# Editing a helical minibinder against a Thauera phosphate-binding protein

The target was the phosphate ABC transporter substrate-binding protein from Thauera: MRIHTLVAALLVLLLPTHDVAAEELVLIVNRDSGISALSREQASHLFLGRVKMLPSGARANVVEVEPLRASFYRRLLGRDIAEINAYWARLQFSGRTQPPLRVADSAAAISRVAQDPDAIAFVDLVPDDPRARVVLRLGP

The starting binder had 82 residues: SLEEDIEFDQDALEFLQEQYAIVKKQFKQLKKDFKAAKKAGKVSAADEAEFEALKGLYEQALKALGKLMKKIKAKLEEYKNQ

This is the structural model for those sequences.
Amino acid sequence: MRIHTLVAALLVLLLPTHDVAAEELVLIVNRDSGISALSREQASHLFLGRVKMLPSGARANVVEVEPLRASFYRRLLGRDIAEINAYWARLQFSGRTQPPLRVADSAAAISRVAQDPDAIAFVDLVPDDPRARVVLRLGP
Amino acid sequence: SLEEDIEFDQDALEFLQEQYAIVKKQFKQLKKDFKAAKKAGKVSAADEAEFEALKGLYEQALKALGKLMKKIKAKLEEYKNQ
Repeated sequence: MRIHTLVAALLVLLLPTHDVAAEELVLIVNRDSGISALSREQASHLFLGRVKMLPSGARANVVEVEPLRASFYRRLLGRDIAEINAYWARLQFSGRTQPPLRVADSAAAISRVAQDPDAIAFVDLVPDDPRARVVLRLGP
Repeated sequence: SLEEDIEFDQDALEFLQEQYAIVKKQFKQLKKDFKAAKKAGKVSAADEAEFEALKGLYEQALKALGKLMKKIKAKLEEYKNQ
């Protein structure tokens, strides 16, 4: 039972997923974070867990939108989602770092960013909420 | 950076190699146990169907792991030429 569960979990981890096609992905932070822009390098370091702190000096609460993950990492890093999943599995297994929090959709991500000055997320629409600020755009 | 790409791929490859070895060992044991049970006359039609399903899962897992490992190894070799 447990052994076969491991194989099934590995298959899910490694299988390509159908991603929601989005015209635009944007990275957002809280307005009160004091961050006005991020470079692609800064974003990659945060989302790969290489850097724990936002440029503000605050500890980052990194948020992923599950259906957008594959597109996000392809656009940000040029990497397939299976490569990203293997990377994180290695770090979690070793105990070196924890993966980002995952939420179900962009609305959930916008809500978290609006309520948390230390949150960063990516979403498939420019937020209506004035408490969320776009800091990086990732075109198709 | 090149150094960051190498680290990323090395981390990913290490995990995949460990999982590949574990899955391969488990698959070998599954096949051994099924063969022994079949020789002992202790395999029902339901048991055989379950084995075929599990065999398929193991084969898919090893193929997927192997394919990704090959891709990453090629990237790591390519970095040496930069």

The site combined the target's leucine-rich N-terminal stretch, Met1 to Leu15, with a patch around His45, Leu48 and Arg50 and a largely helical segment from Arg79 to Phe93. All structures and binding effects described here were computed, and none was measured.

## 1. A64E

The first variant, A64E in binder helix 2, ranked far higher than the start and became the best design so far. The starting binder could not be placed reliably on the target, whereas now Glu64 rested against target Leu14. Glutamate has two methylene groups beneath its charge, so its advantage over alanine may have been a longer reach toward that leucine.

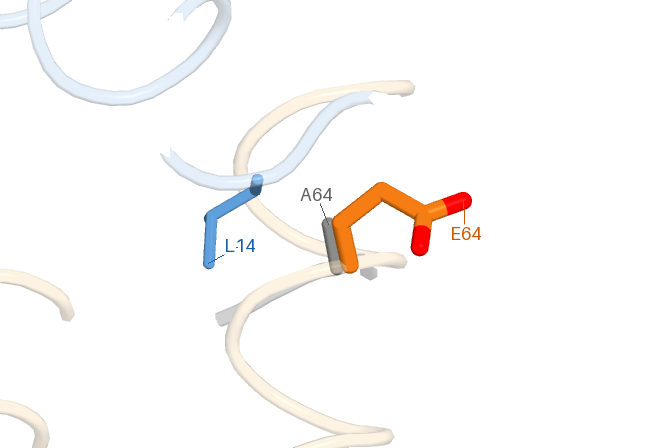
A64E beside target Leu14, with the old side chain gray, the new one orange and target residues blue. Each close-up shows one of several predicted models, with close polar atoms joined by dashes; some don't hold up in repeat predictions, and the text doesn't count them.

## 2. E4D and D9E

Together, E4D and D9E in helix 1 were predicted to diminish binding sharply, and both were dropped. Binder Glu4 had formed a hydrogen bond to target His45 and a salt bridge to Arg50, while binder Asp9 had paired with target Arg79. The variant had no dependable placement. Both edits preserved charge, suggesting that side-chain length mattered at one or both positions.

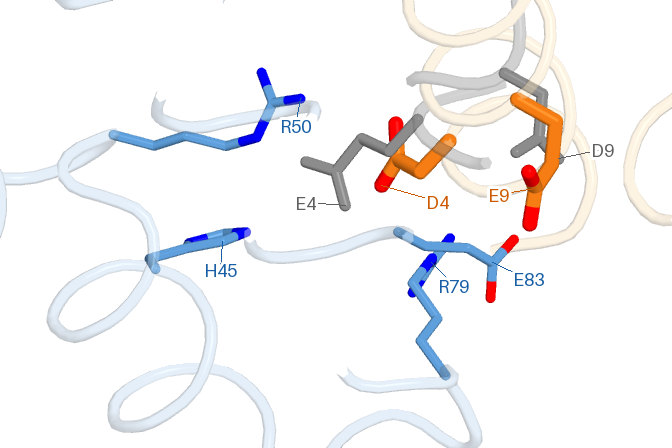
E4D and D9E with target His45, Arg50, Arg79 and Glu83.

## 3. F15R

F15R in helix 1 was far inferior by the score, so Phe15 stayed. Its ring had lain against target Ala89, Arg90 and Phe93, and with arginine no convincing complex emerged. The edit probably removed useful nonpolar packing while bringing a positive charge near Arg90.

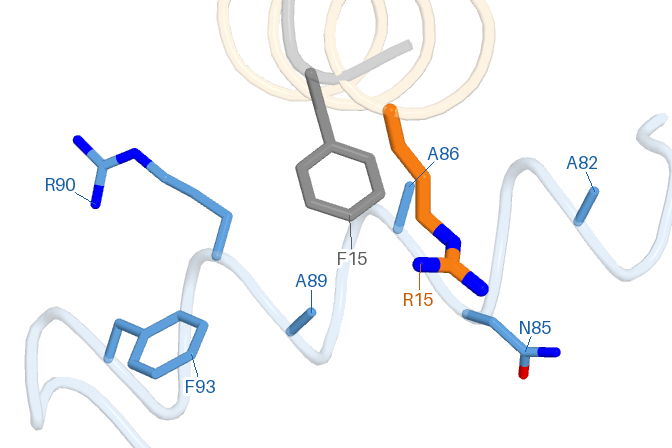
F15R with target Ala86, Ala89, Arg90 and Phe93.

## 4. E50D and K71M

The helix 2 edits E50D and K71M had a strongly negative predicted effect and were discarded. Binder Glu50 had made no lasting contact, but Lys71 had formed salt bridges with target Asp80 and Glu83. Afterward, the binder's position was uncertain. Uncharged methionine cannot replace those bridges, making K71M the likelier cause, although it was not tested alone.

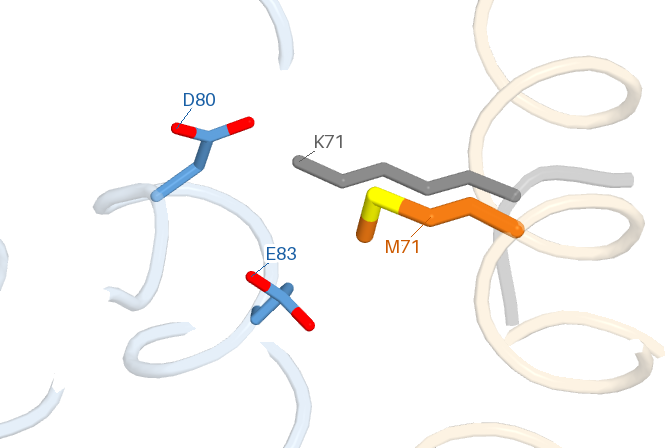
K71M with target Asp80 and Glu83.

## 5. L68Y

With L68Y in helix 2, the design ranked far lower, and leucine was retained. Binder Leu68 had touched target Ala82, while the tyrosine variant could not be docked with confidence. The space beside that alanine may have been too tight for a rigid ring with a polar tip.

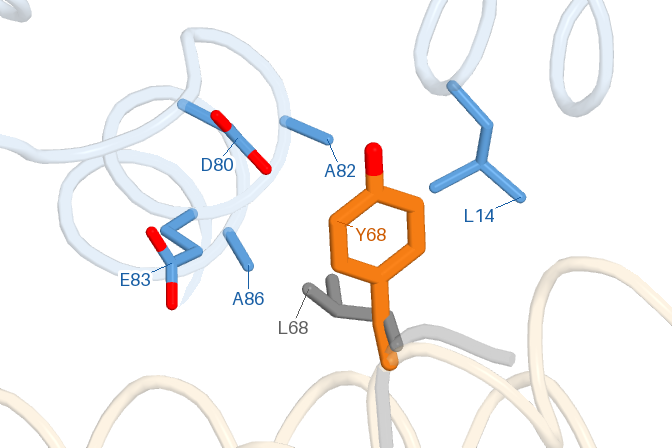
L68Y with target Leu14, Asp80, Ala82, Glu83 and Ala86.

## 6. Q19M

Q19M in helix 1 left the ranking about the same and was not adopted here. Glutamine and methionine both leaned on target Leu10. Elsewhere, binder Glu4 and Glu7 gained interactions with target Arg50, and binder Phe8 reached target Ile84, but binder Phe15 lost target Phe93. These shifts may have offset one another.

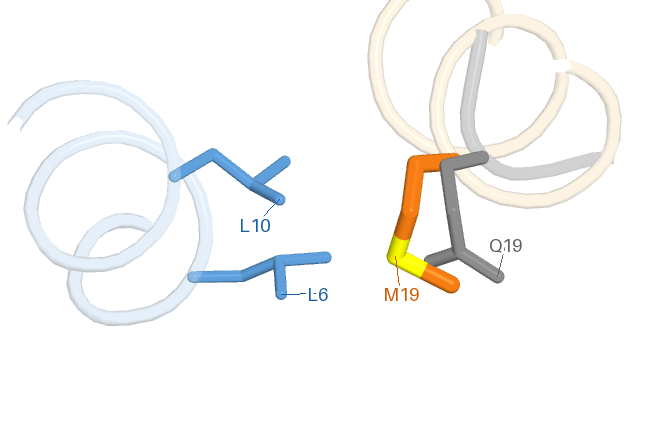
Q19M with target Leu6 and Leu10.

## 7. A12L and Y58V

Combining A12L and Y58V was predicted to boost binding greatly, and both edits entered the best design so far. In helix 1, Ala12 had lacked a steady partner, whereas Leu12 reached target Glu83 and Ala86. In helix 2, Val58 kept the contact that tyrosine had made with target Val7. Binder Val23 also met target Leu6. Leucine plausibly filled a gap, though the credit belonged to the pair.

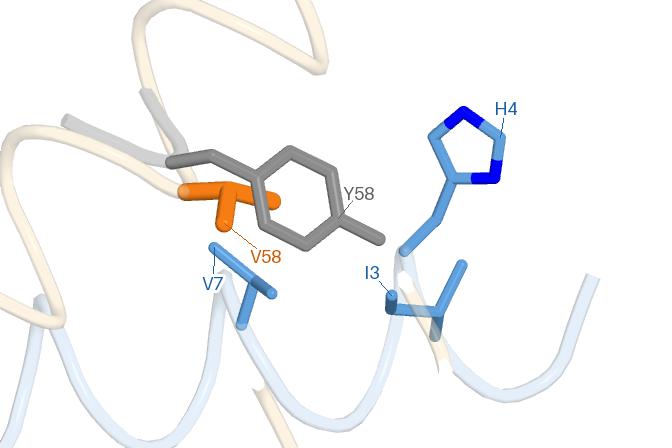
Y58V with target Ile3, His4 and Val7.

## 8. L54S and E64L

The predicted effect of L54S and E64L, both in helix 2, was roughly neutral, and neither was kept. Binder Ser54 stayed against target His4 and added a hydrogen bond to it. Binder Leu64 touched target Leu15 as well as Leu14, while binder Val58 and Leu65 picked up target Ile3 and Leu10, respectively. The tolerance for leucine suggested that position 64 contributed through packing more than charge.

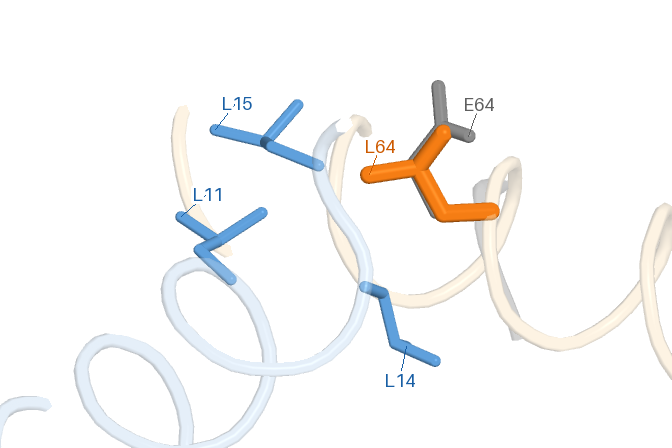
E64L with target Leu11, Leu14 and Leu15.

## 9. L54R

L54R ranked about level with the best design so far and was set aside. Like serine, binder Arg54 preserved leucine's contact with target His4 and added a hydrogen bond, and binder Leu65 again reached target Leu10. A new hydrogen bond may bring little when it merely replaces one to water.

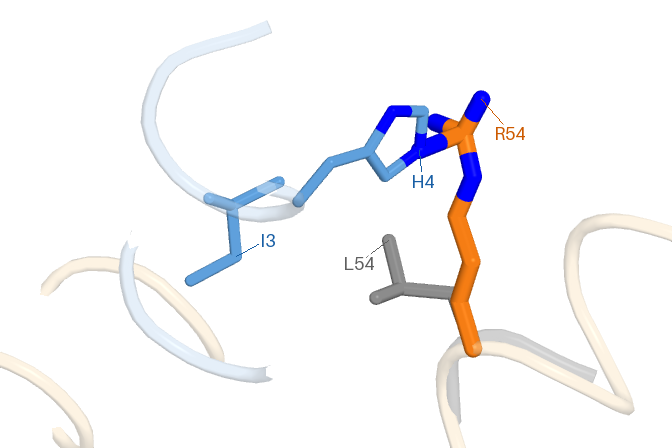
L54R with target Ile3 and His4.

## 10. F8Q and L57F

The variant carrying F8Q and L57F was predicted to destabilize the complex substantially and was rejected. In helix 1, Phe8 had nestled among target Leu48, Arg79 and Tyr87. Glutamine kept only Tyr87, adding a hydrogen bond to Arg50. In helix 2, residue 57 shifted from target Leu11 to Leu14. Among other rearrangements, binder Asp11 lost its salt bridge to target Arg90, and binder Leu12 lost target Glu83. Reduced aromatic packing was a plausible cause, but L57F could have contributed.

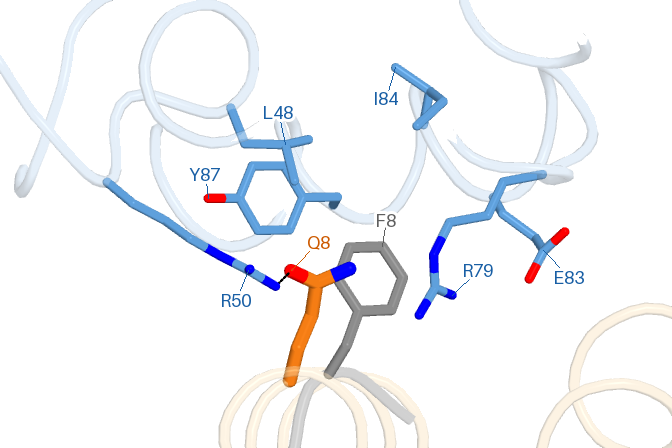
F8Q with target Leu48, Arg50, Arg79 and Tyr87.

## 11. Q19M and V43A

Q19M with V43A was superior by the score, and this variant became the best design so far. By now binder Gln19 only grazed target Leu6 and Phe93, whereas Met19 settled against Leu10 and Phe93, suitable neighbors for a flexible nonpolar chain. Binder loop residue 43 had no persistent contact before or after. The contacts pointed toward methionine, yet Q19M alone had been neutral in variant 6, so the difference could have come from V43A or from the edits adopted in between.

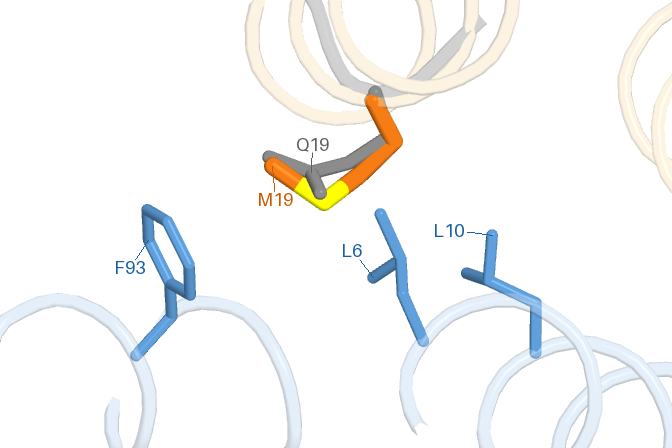
Q19M with target Leu6, Leu10 and Phe93.

## 12. V58Y and K75R

Predicted binding hardly changed with V58Y and K75R in helix 2, and neither was carried forward. Binder Val58 had been resting on target Ile3, while tyrosine lay against His4 and Val7 and hydrogen-bonded to His4. Binder Arg75, like lysine, paired with target Glu83 close to the like-charged Arg79. Binder Val23 and Leu57 gained packing too, but the added contacts brought no clear benefit.

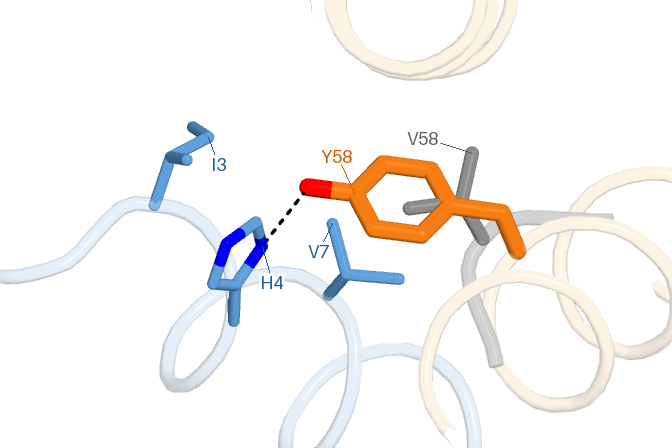
V58Y with target Ile3, His4 and Val7.

## 13. I22V and K75R

Pairing I22V with K75R gave a near tie by the score, leaving the best design so far unchanged. In helix 1, isoleucine and valine alike only brushed target Leu6. Binder Arg75 again reproduced lysine's relationships with target Glu83 and Arg79. Both edits conserved chemistry and contacts, which probably explained the tie.

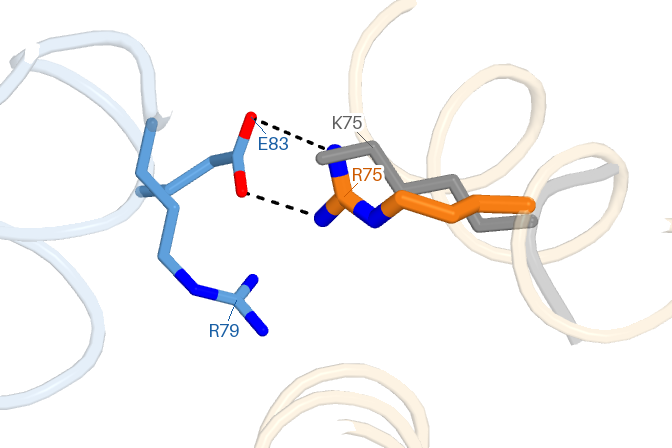
K75R with target Arg79 and Glu83.

## 14. F15R and K75Q

F15R together with K75Q ranked far lower and was abandoned. Binder Phe15 had covered target Ala89, Arg90 and Phe93, and binder Lys75 had bridged to target Glu83, but the variant found no reliable binding arrangement. F15R alone had done the same in variant 3, so it was probably sufficient here, leaving the effect of K75Q unknown.

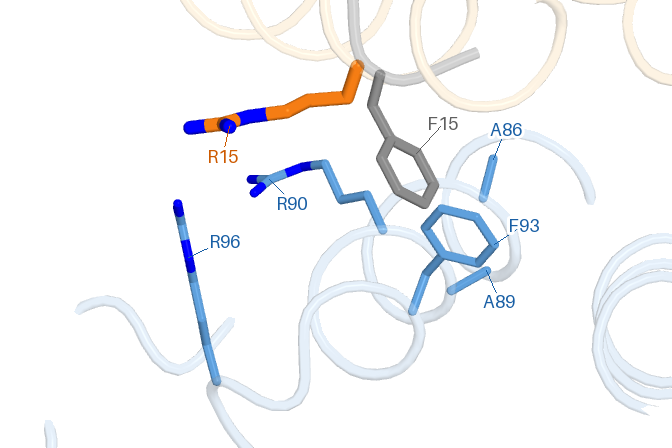
F15R with target Ala89, Arg90, Phe93 and Arg96.

## 15. F8E and I22W

For F8E and I22W in helix 1, the predicted effect was strongly negative, and neither was retained. Binder Glu8 gave up phenylalanine's packing against target Leu48, Arg79 and Tyr87 for a salt bridge with Arg50. Binder Glu4 lost its own bridge to that arginine, and binder Asp5 switched to it from Arg79. Binder Trp22 made fuller contact with target Leu6 than isoleucine had. As in variant 10, a polar interaction seemed a poor substitute for the ring, though I22W was not separately tested.

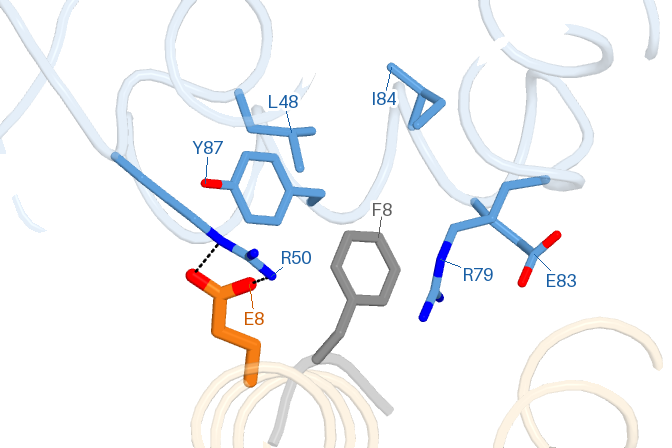
F8E with target Leu48, Arg50, Arg79 and Tyr87.

## 16. F8W and V58Y

F8W with V58Y was far inferior by the score and was not kept. Binder Trp8 retained phenylalanine's partners and added target Ile84, while binder Tyr58 again traded target Ile3 for His4 and Val7. However, the salt bridges from binder Glu4 to target Arg50 and from binder Asp11 to target Arg90 disappeared. Since V58Y had been tolerated in variant 12, the bulkier tryptophan was the likelier cause, perhaps by displacing helix 1.

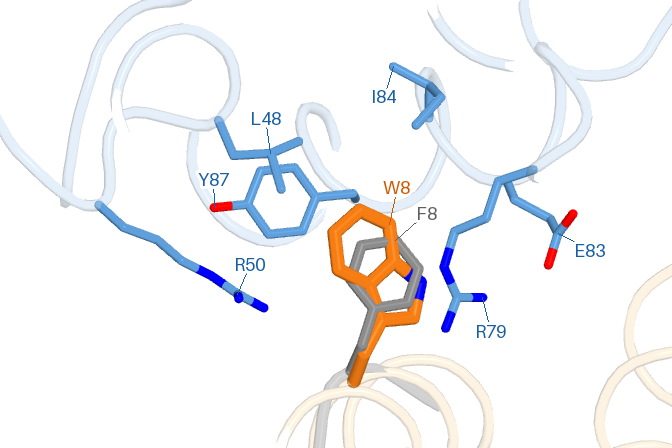
F8W with target Leu48, Arg50, Arg79, Ile84 and Tyr87.

## The final design and what the target favored

Variant 11 was the overall best, ranking far higher than the start and carrying A12L, Q19M, V43A, Y58V and A64E: SLEEDIEFDQDLLEFLQEMYAIVKKQFKQLKKDFKAAKKAGKASAADEAEFEALKGLVEQALKELGKLMKKIKAKLEEYKNQ

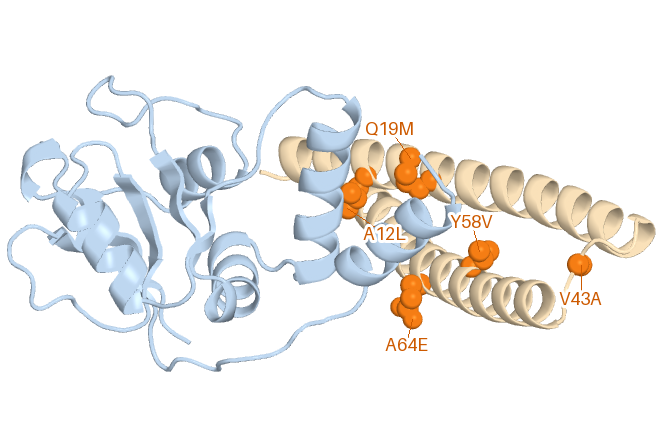
The final complex, with the target pale blue, the binder pale orange and side chains that differ from the start as orange spheres.

On binder helix 1, the predictions favored a nonpolar stripe: phenylalanine at 8 against target Leu48 and Tyr87, leucine at 12 against Ala86, phenylalanine at 15 against Ala89 and Phe93, and methionine at 19 against Leu10. Alongside it, binder Glu4, Asp5, Asp9 and Asp11 supplied acidic partners for target Arg50, Arg79 and Arg90.

On helix 2, they favored a side chain at 64 long enough to reach target Leu14, leucine at 68, and lysine at 71 facing target Asp80 and Glu83. Binder positions 54 and 58 tolerated varied side chains, and 75 accepted lysine or arginine.

The predictions argued against arginine at 15 and tyrosine at 68. With less certainty, because the edits came in pairs, they also discouraged polar or larger residues at 8, altered acid lengths at 4 and 9, and removing the charge at 71.